The target is a TIR domain-containing protein from Maleae.

Target sequence: MYTPCSKYDVFLSFRGETRKGITDHLYCTLKDNKFNVFLDEDELTRGDAITEKLKQAIEGSRLAAIMFSKGYAESRWCLEELVEIMECRRTLGQLVFPIFYDVDPSDVRHQTGSFATAFKNHKQKFNEGVVRSWRNALNTAAGLSGEDFRVTDG

Starting nanobody, numbered sequentially like the target: QVQLQESGGGLVQAGGSLRLSCAASGSISSFDFMGWYRQAPGKQRELLASIFSGGDTLYADSVKDRFTISRDNAKNTVYLQINSLKPEDTAVYYCNSFKFSRGAPPDNYWGQGTQVTVSS

Computed backbone of the complex, before any changes:
Amino acid sequence: MYTPCSKYDVFLSFRGETRKGITDHLYCTLKDNKFNVFLDEDELTRGDAITEKLKQAIEGSRLAAIMFSKGYAESRWCLEELVEIMECRRTLGQLVFPIFYDVDPSDVRHQTGSFATAFKNHKQKFNEGVVRSWRNALNTAAGLSGEDFRVTDG
Amino acid sequence: QVQLQESGGGLVQAGGSLRLSCAASGSISSFDFMGWYRQAPGKQRELLASIFSGGDTLYADSVKDRFTISRDNAKNTVYLQINSLKPEDTAVYYCNSFKFSRGAPPDNYWGQGTQVTVSS
């Protein structure tokens, strides 16, 4: 199990709408705690696949932290990042830390609630193989140990 | 209102070892991250070792062969074993913990530090 060569301590995966709120707070806290953090503020705008730069950043990180929020699965960019993160975990043994910000982990795991709506749209736009890969990545990530924000009574 | 208290520092000869302790006033199993840092006079604080809630650890390259982080959840204590000490390791050593919070900055707590002085 290892990350043999690390350029970053943390790769931070998030939905862009959380950038100025909870994700910025996390980023600042991690930087203040001296973690070397990759935070890609440029969104994929021109193609259907993540860039080689992004793949290298994920592969070169000791840990990937995933900020699951209600809008996370609406972004194909986030879902493609997630697939790559989970592949790096499988092949390289990298650590993955899912964070459930105001979402129920079971909704992420089973793509219900706000996640169901995103996948209704994706099934209409993308082939079944791609959609299946996104669902599998969410299911696997939600099954990992991680911090669940405010879902104790729900 | 979690308080962290470091102990176990002191004066030690080069080549020696110390075990630093960080006792928490609350359950350490509730934190997402706990870490050990140090700050030498005139230098920026640096992260040495981290332990996450799932038990995984990370180390700075400069210390990974000499330092070991561990925890005892029953005692609410995190430890740093520091071996093969050099005068360059002289610093105040700090314990840190944090936990993610909804809609707010993470809860991020620091201890007051324990001095480690390594004589040649």
């Amino acid at each position: 199990m290892y990350t043999p060569c690390s350029k970053y301590d943390v790769f931070l995966s998030f939905r862009g709408e959380t950038r100025k709120g909870i994700t910025d707070h996390l980023y600042c806290t991690l930087k203040d705690n001296k973690f070397n953090v990759f935070l890609d503020e440029d969104e994929l705008t021109r193609g259907d696949a993540i860039t080689e730069k992004l793949k290298q950043a994920i592969e070169g990180s000791r840990l990937a932290a995933i900020m699951f929020s209600k809008g996370y699965a609406e972004s194909r960019w986030c879902l493609e990042e997630l697939v790559e993160i989970m592949e790096c975990r499988r092949t390289l043994g990298q650590l993955v830390f899912p964070i459930f910000y105001d979402v129920d982990p079971s909704d992420v795991r089973h793509q219900t609630g706000s996640f169901a709506t995103a996948f209704k749209n994706h099934k209409q736009k993308f082939n079944e193989g791609v959609v299946r890969s996104w669902r599998n990545a969410l299911n696997t990530a939600a099954g990992l140990s991680g911090e669940d924000f405010r879902v104790t009574d729900g | 209102q979690v308080q962290l208290q470091e102990s176990g520092g002191g004066l030690v000869q080069a080549g020696g070892s110390l075990r630093l302790s960080c006792a928490a006033s609350g359950s350490i199993s509730s934190f997402d991250f706990m870490g050990w840092y140090r700050q030498a006079p005139g230098k920026q604080r640096e992260l040495l070792a981290s332990i996450f809630s799932g038990g995984d650890t990370l180390y700075a390259d400069s210390v990974k062969d000499r330092f070991t982080i561990s925890r005892d959840n029953a005692k609410n204590t995190v430890y740093l074993q520091i071996n093969s000490l050099k005068p360059e390791d002289t610093a105040v050593y700090y314990c840190n913990s944090f936990k993610f919070s909804r809609g707010a900055p993470p809860d991020n707590y620091w201890g007051q530090g324990t001095q480690v002085t390594v004589s040649s």

All structures and binding outcomes here are computed predictions, not measurements.

The first variant combines F98R and F100I, and it is expected to be a far weaker binder than the starting design, our incumbent. In the nanobody's CDR3, Phe98 rests on the target's Leu30, while Phe100 lies among the target's Leu26, Phe97, Ile99 and Phe149. The variant has no reliable pose, perhaps because a charge and a smaller side chain suit this greasy surface poorly.

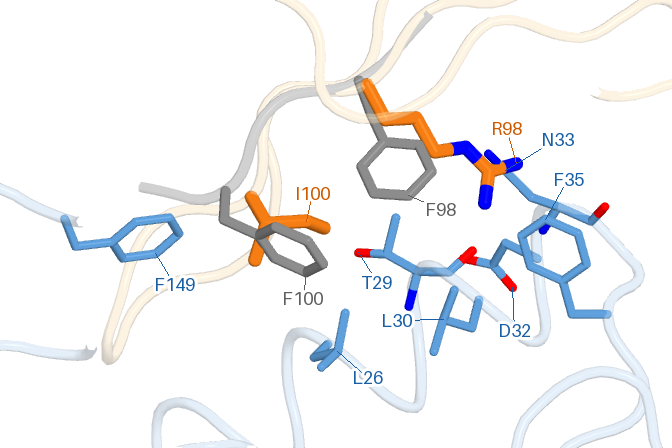
F98R and F100I, overlaid on the incumbent's pose near target Leu26, Leu30 and Phe149, with old side chains gray, new ones orange and target residues blue. Throughout, dashed lines are the polar contacts of just the one model drawn; a bond that most other predictions lack is treated as absent in the text.

Next come S101E and R102G, which together are expected to hurt. In CDR3, Ser101 only grazes the target, but Arg102 leans on target Tyr101 and forms a salt bridge with target Asp102. Removing that arginine and adding an acid nearby may spoil the charge match, though the new pose is uncertain.

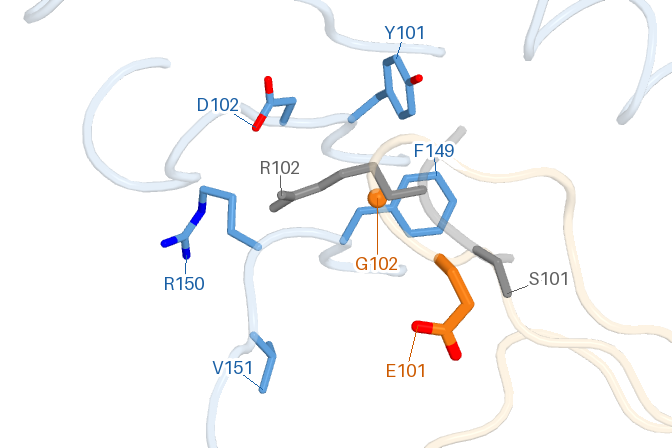
S101E and R102G near target Tyr101, Asp102 and Phe149.

With F52W, F100Y and P105V, we expect a much weaker binder. Phe52 in CDR2 touches target Leu63, and Pro105 in CDR3 touches target His25. Two aromatic side chains grow and the loop loses a rigid proline. Without a dependable pose, we cannot say which matters.

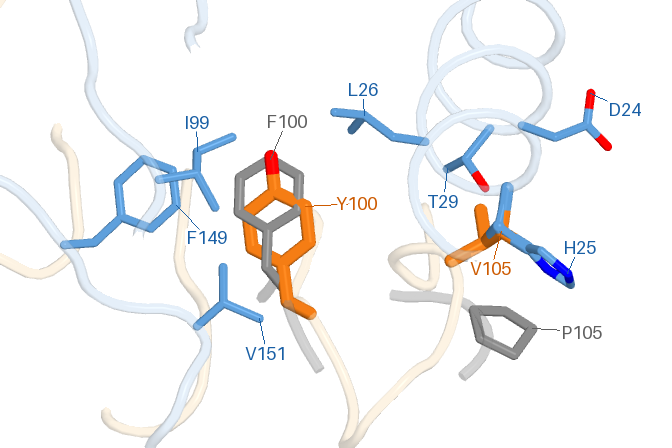
F100Y and P105V near target His25, Leu26 and Phe149.

The CDR3 pair N96M and P106L is expected to hurt badly. Asn96 hydrogen-bonds to target Asn33, which methionine is ill equipped to do, and Pro106 sits against the helical target residues His25 and Thr29. Leucine may loosen the loop, but the variant cannot be placed with confidence.

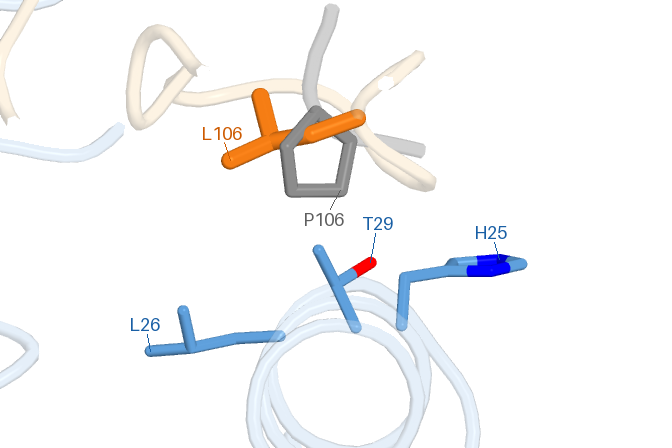
P106L overlaid on the incumbent's pose beside target His25, Leu26 and Thr29.

Now take Y59D, F100Y and G103S, expected to give a far weaker binder. Tyr59 in CDR2 brushes target Arg62, and the backbone of Gly103 in CDR3 hydrogen-bonds to target Tyr101. No clear pose emerges. Tyrosine at 100 may bring a hydroxyl into nonpolar surroundings, although that edit is not isolated.

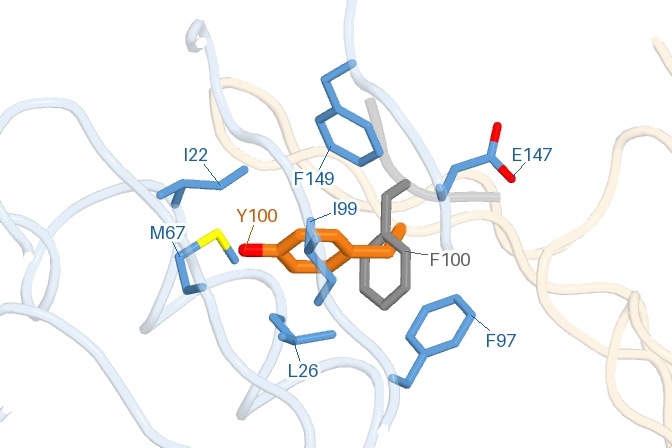
F100Y overlaid on the incumbent's pose among target Leu26, Phe97, Ile99 and Phe149.

F33M with F100E is expected to hurt severely. Phe33 in CDR1 meets target Phe35, so both edits take a ring off a hydrophobic contact. The pose is unresolved, but burying glutamate where Phe100 sits would plausibly be costly.

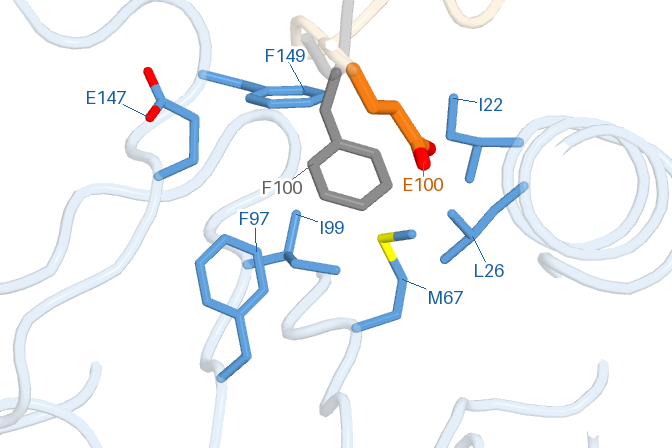
F100E overlaid on the incumbent's pose near target Phe97, Glu147 and Phe149.

For D32E and D56N, the expectation is a much weaker binder, with no trustworthy pose. The nanobody's Asp32, in CDR1, touches target Phe97 and lies close to the like charge of target Glu147, while Asp56 in CDR2 touches target Leu95. A longer acid at 32 could worsen the repulsion.

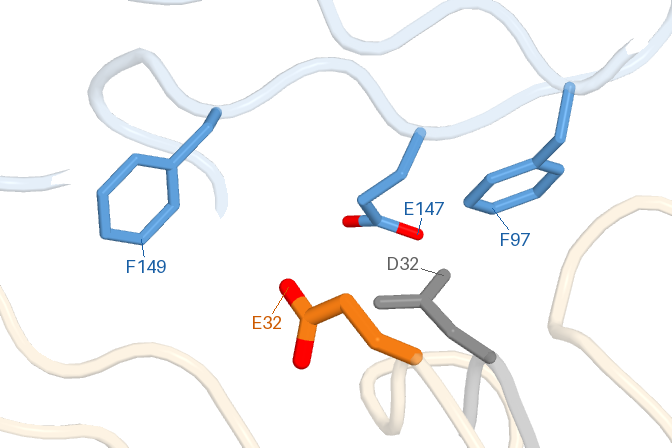
D32E near target Phe97, Glu147 and Phe149.

The variant carrying F100V and S101Y is expected to be far weaker. Valine lacks the reach of Phe100 into the hydrophobic patch, and tyrosine adds bulk where Ser101 just skims target Ile22 and Phe149. Either could explain why it finds no settled position.

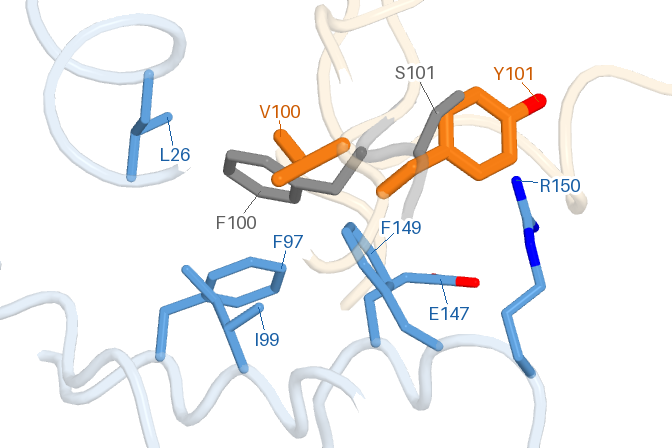
F100V and S101Y overlaid on the incumbent's pose near target Leu26, Phe97 and Phe149.

Putting D56F together with S101I is expected to hurt a great deal. Both add hydrophobic bulk near nonpolar target residues, Leu95 for the first and Ile22 and Phe149 for the second. That sounds compatible, yet the pose is uncertain and the old contacts do not explain the loss.

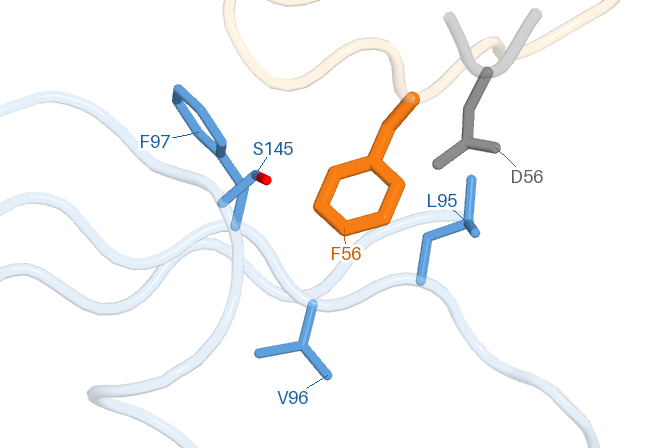
D56F near target Leu95, Val96 and Phe97.

From D32E, F100W and N108F, we expect a much weaker binder. The acid near target Glu147 lengthens, the ring at 100 grows, and Asn108 in CDR3, which touches target Thr29, gives up the amide that bonds to target Asn33. With no credible pose, repulsion, crowding and the missing bond all remain possible causes.

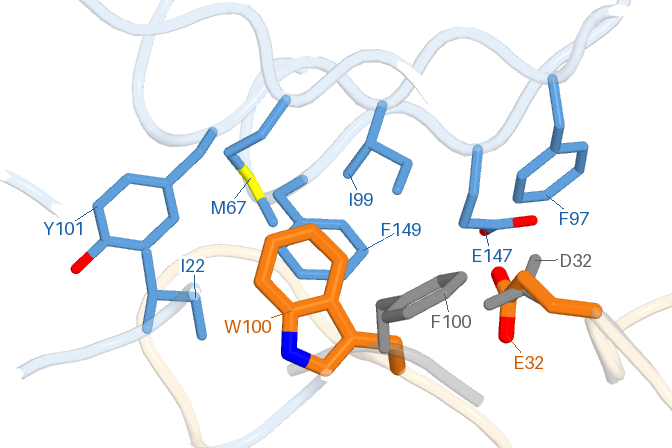
D32E and F100W overlaid on the incumbent's pose near target Phe97, Glu147 and Phe149.

F33I and G103S together are expected to help greatly, and this variant becomes the incumbent. Ile33 keeps the contact with target Phe35. Ser103 loses glycine's backbone bond to target Tyr101 and lightly touches target His25.

Elsewhere, the nanobody's Leu47, Ser50 and Phe52 gain contacts with target Lys34, Phe35 and Phe97, respectively. Phe100 leaves target Ile99, Pro105 leaves target His25, and Asn108 loses its bond to target Asn33. The nanobody seems to reseat around the target's aromatic residues, though neither edit can take sole credit.

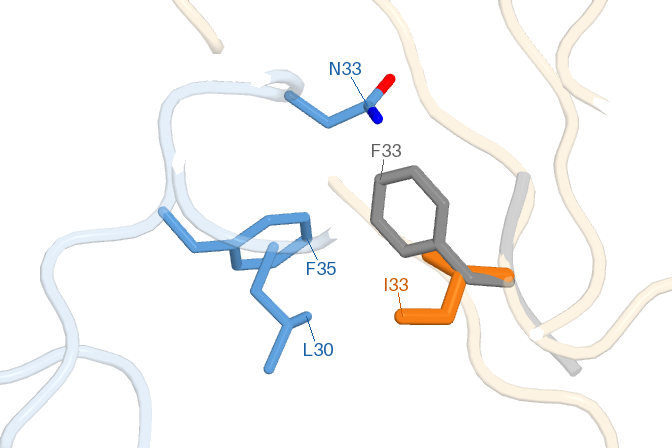
F33I beside target Leu30, Asn33 and Phe35.

On this new incumbent, I33V and N96Y are expected to hurt badly. Valine shortens the side chain touching target Phe35, and tyrosine puts a large ring where Asn96 bonds to target Asn33. The pose is unreliable, so a gap or a clash is only a guess.

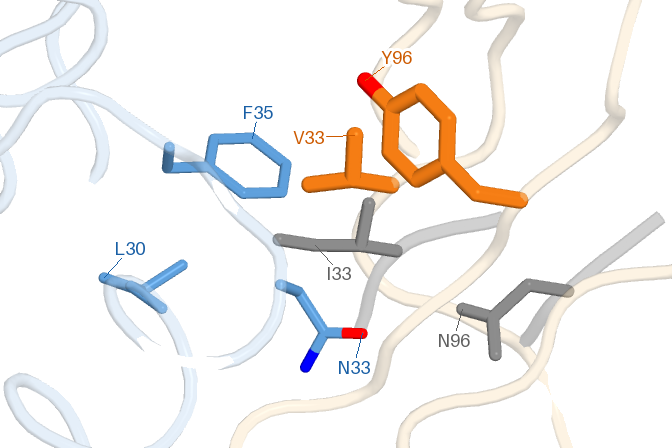
I33V and N96Y near target Leu30, Asn33 and Phe35.

Pairing I33F with N108L is expected to make a far weaker binder, without a convincing pose. Phenylalanine returns opposite target Phe35, and leucine replaces an asparagine that now only brushes target Asn33. This hints that isoleucine fits better at 33, but the second edit clouds the comparison.

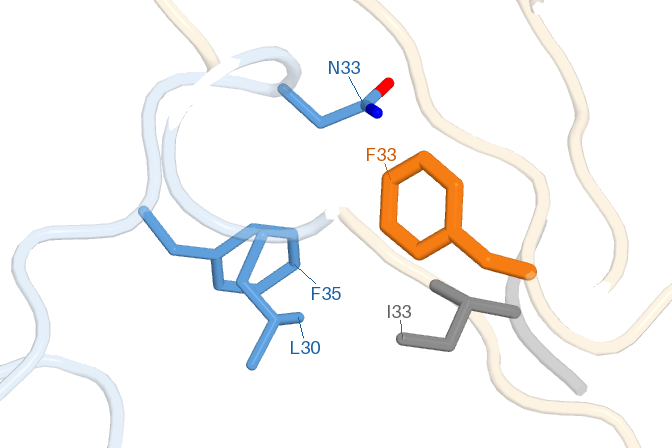
I33F beside target Leu30, Asn33 and Phe35.

F52Y and S101A are expected to hurt heavily. Phe52 now lies against target Leu63 and Phe97, where an added hydroxyl may be unwelcome. Alanine removes the hydroxyl of Ser101, which only skirts the target around His25 and Phe149. The variant's placement is too uncertain to separate these effects.

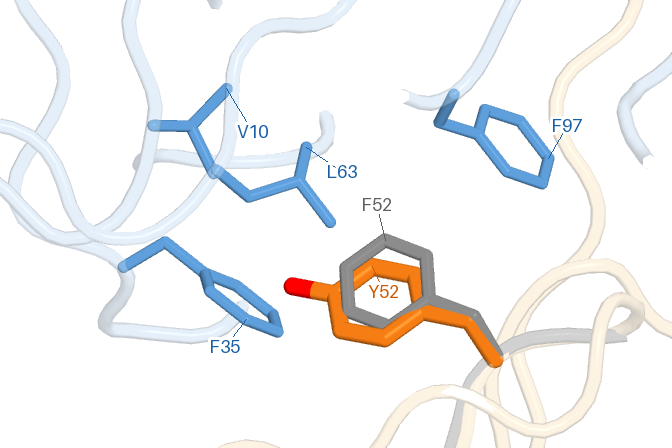
F52Y overlaid on the incumbent's pose among target Phe35, Leu63 and Phe97.

With D32S, S53K and S101T, we expect a stronger binder, and it takes over as the incumbent. Ser32 hydrogen-bonds to target Glu147, where aspartate faced a like charge. In CDR2, Ser53 hardly reached the target, whereas Lys53 lies along target Phe97 and forms a salt bridge with the same glutamate.

Thr101 remains in light contact, and Asn96 loses its bond to target Asn33. The improved charge match is the likeliest explanation, though the edits arrive together.

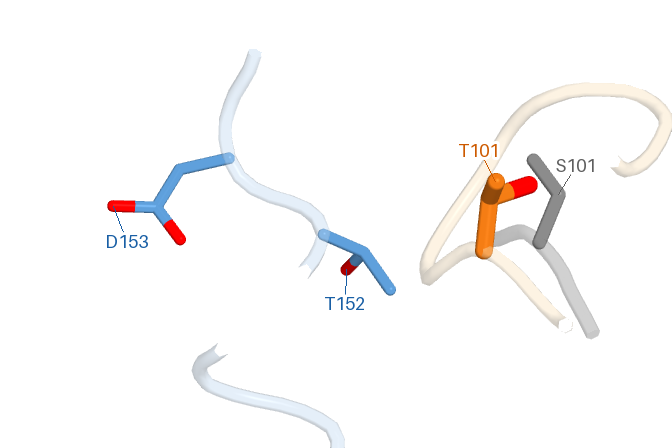
S101T near target Thr152 and Asp153.

The combination of D56N and A104P is expected to help, making it the new incumbent. Asn56 keeps the contact with target Leu95 while shedding a charge. In CDR3, Ala104 had no steady partner, but Pro104 rests on target His25, and the backbone of Ser103 gains a hydrogen bond to that histidine. Proline may hold the loop in a favorable shape. D56N also appeared in a much weaker variant with D32E, so its own contribution is unclear.

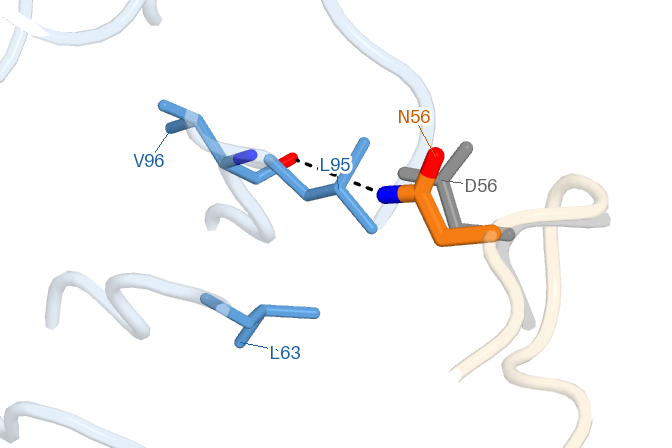
D56N near target Leu63, Leu95 and Val96.

A variant with F98L and F100E is expected to be far weaker. Phe98 now spans target Thr29, Leu30, Asn33 and Phe35, and Phe100 covers target Leu26, Thr29, Leu30 and Phe149. No firm pose is found, plausibly because a smaller side chain and an acid cannot replace these rings.

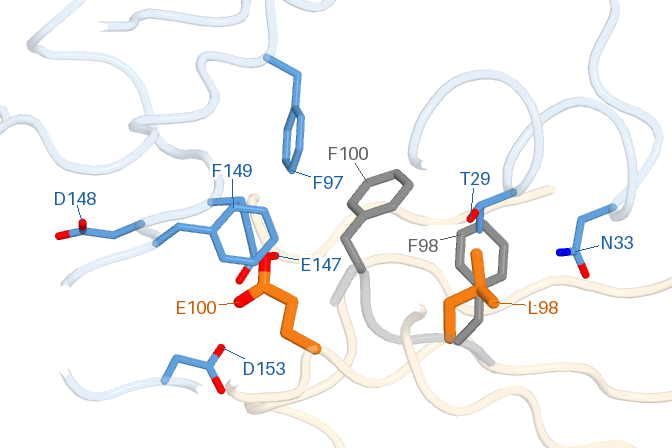
F98L and F100E overlaid on the incumbent's pose near target Thr29, Asn33 and Phe149.

L58V, Y59N and P104V are expected to hurt substantially. In CDR2, Val58 keeps leucine's contacts with target Arg62 and Leu63, and Asn59 makes a backbone hydrogen bond to that arginine, which tyrosine only grazed. Val104 still touches target His25. These contacts do not explain the loss, although losing proline's rigidity might contribute.

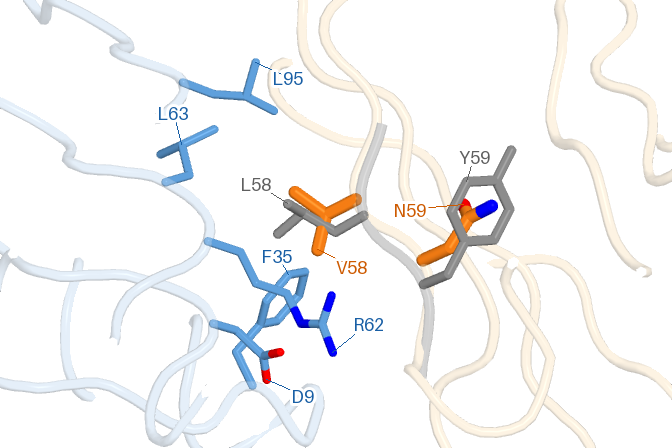
L58V and Y59N near target Arg62, Leu63 and Leu95.

The best design overall therefore carries D32S, F33I, S53K, D56N, S101T, G103S and A104P. It has a confidently modelled interface and is expected to be a far stronger binder than the start.

Final sequence: QVQLQESGGGLVQAGGSLRLSCAASGSISSFSIMGWYRQAPGKQRELLASIFKGGNTLYADSVKDRFTISRDNAKNTVYLQINSLKPEDTAVYYCNSFKFTRSPPPDNYWGQGTQVTVSS

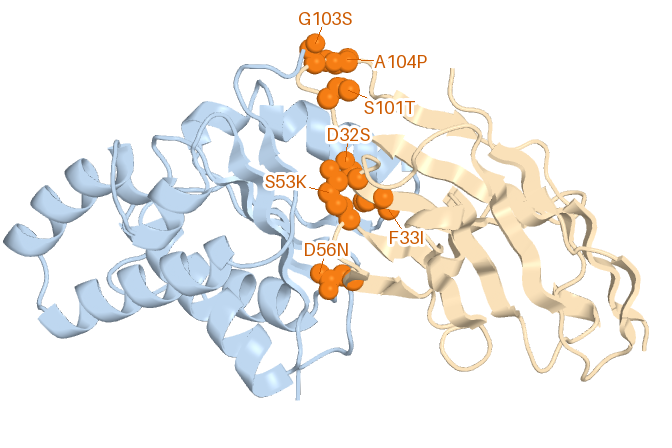
The final complex, with the target pale blue, the nanobody pale orange and side chains that differ from the start as orange spheres.

So what does this target want? The predictions favor nonpolar cover for its hydrophobic face: the nanobody's Phe98 and Phe100 over target Leu26, Leu30 and Phe149, and its Ile33 and Phe52 around target Phe35, with Phe52 also reaching target Leu63 and Phe97.

Around that core, they favor complementary polar groups. The nanobody's Ser32 and Lys53 engage target Glu147, its Arg102 pairs with target Asp102, and its framework Asp61 pairs with target Arg62. Target Asn33 takes hydrogen bonds from the nanobody's Tyr37 and Asn108. Target His25 is met by the nanobody's Pro104 and Pro106, with hydrogen bonds from Thr101 and the Ser103 backbone.

The predictions argue against an acid facing target Glu147, against giving up those prolines, and against replacing the phenylalanines at 52, 98 and 100, even with other aromatics. Because every variant changes more than one residue, these preferences are inferred from combinations.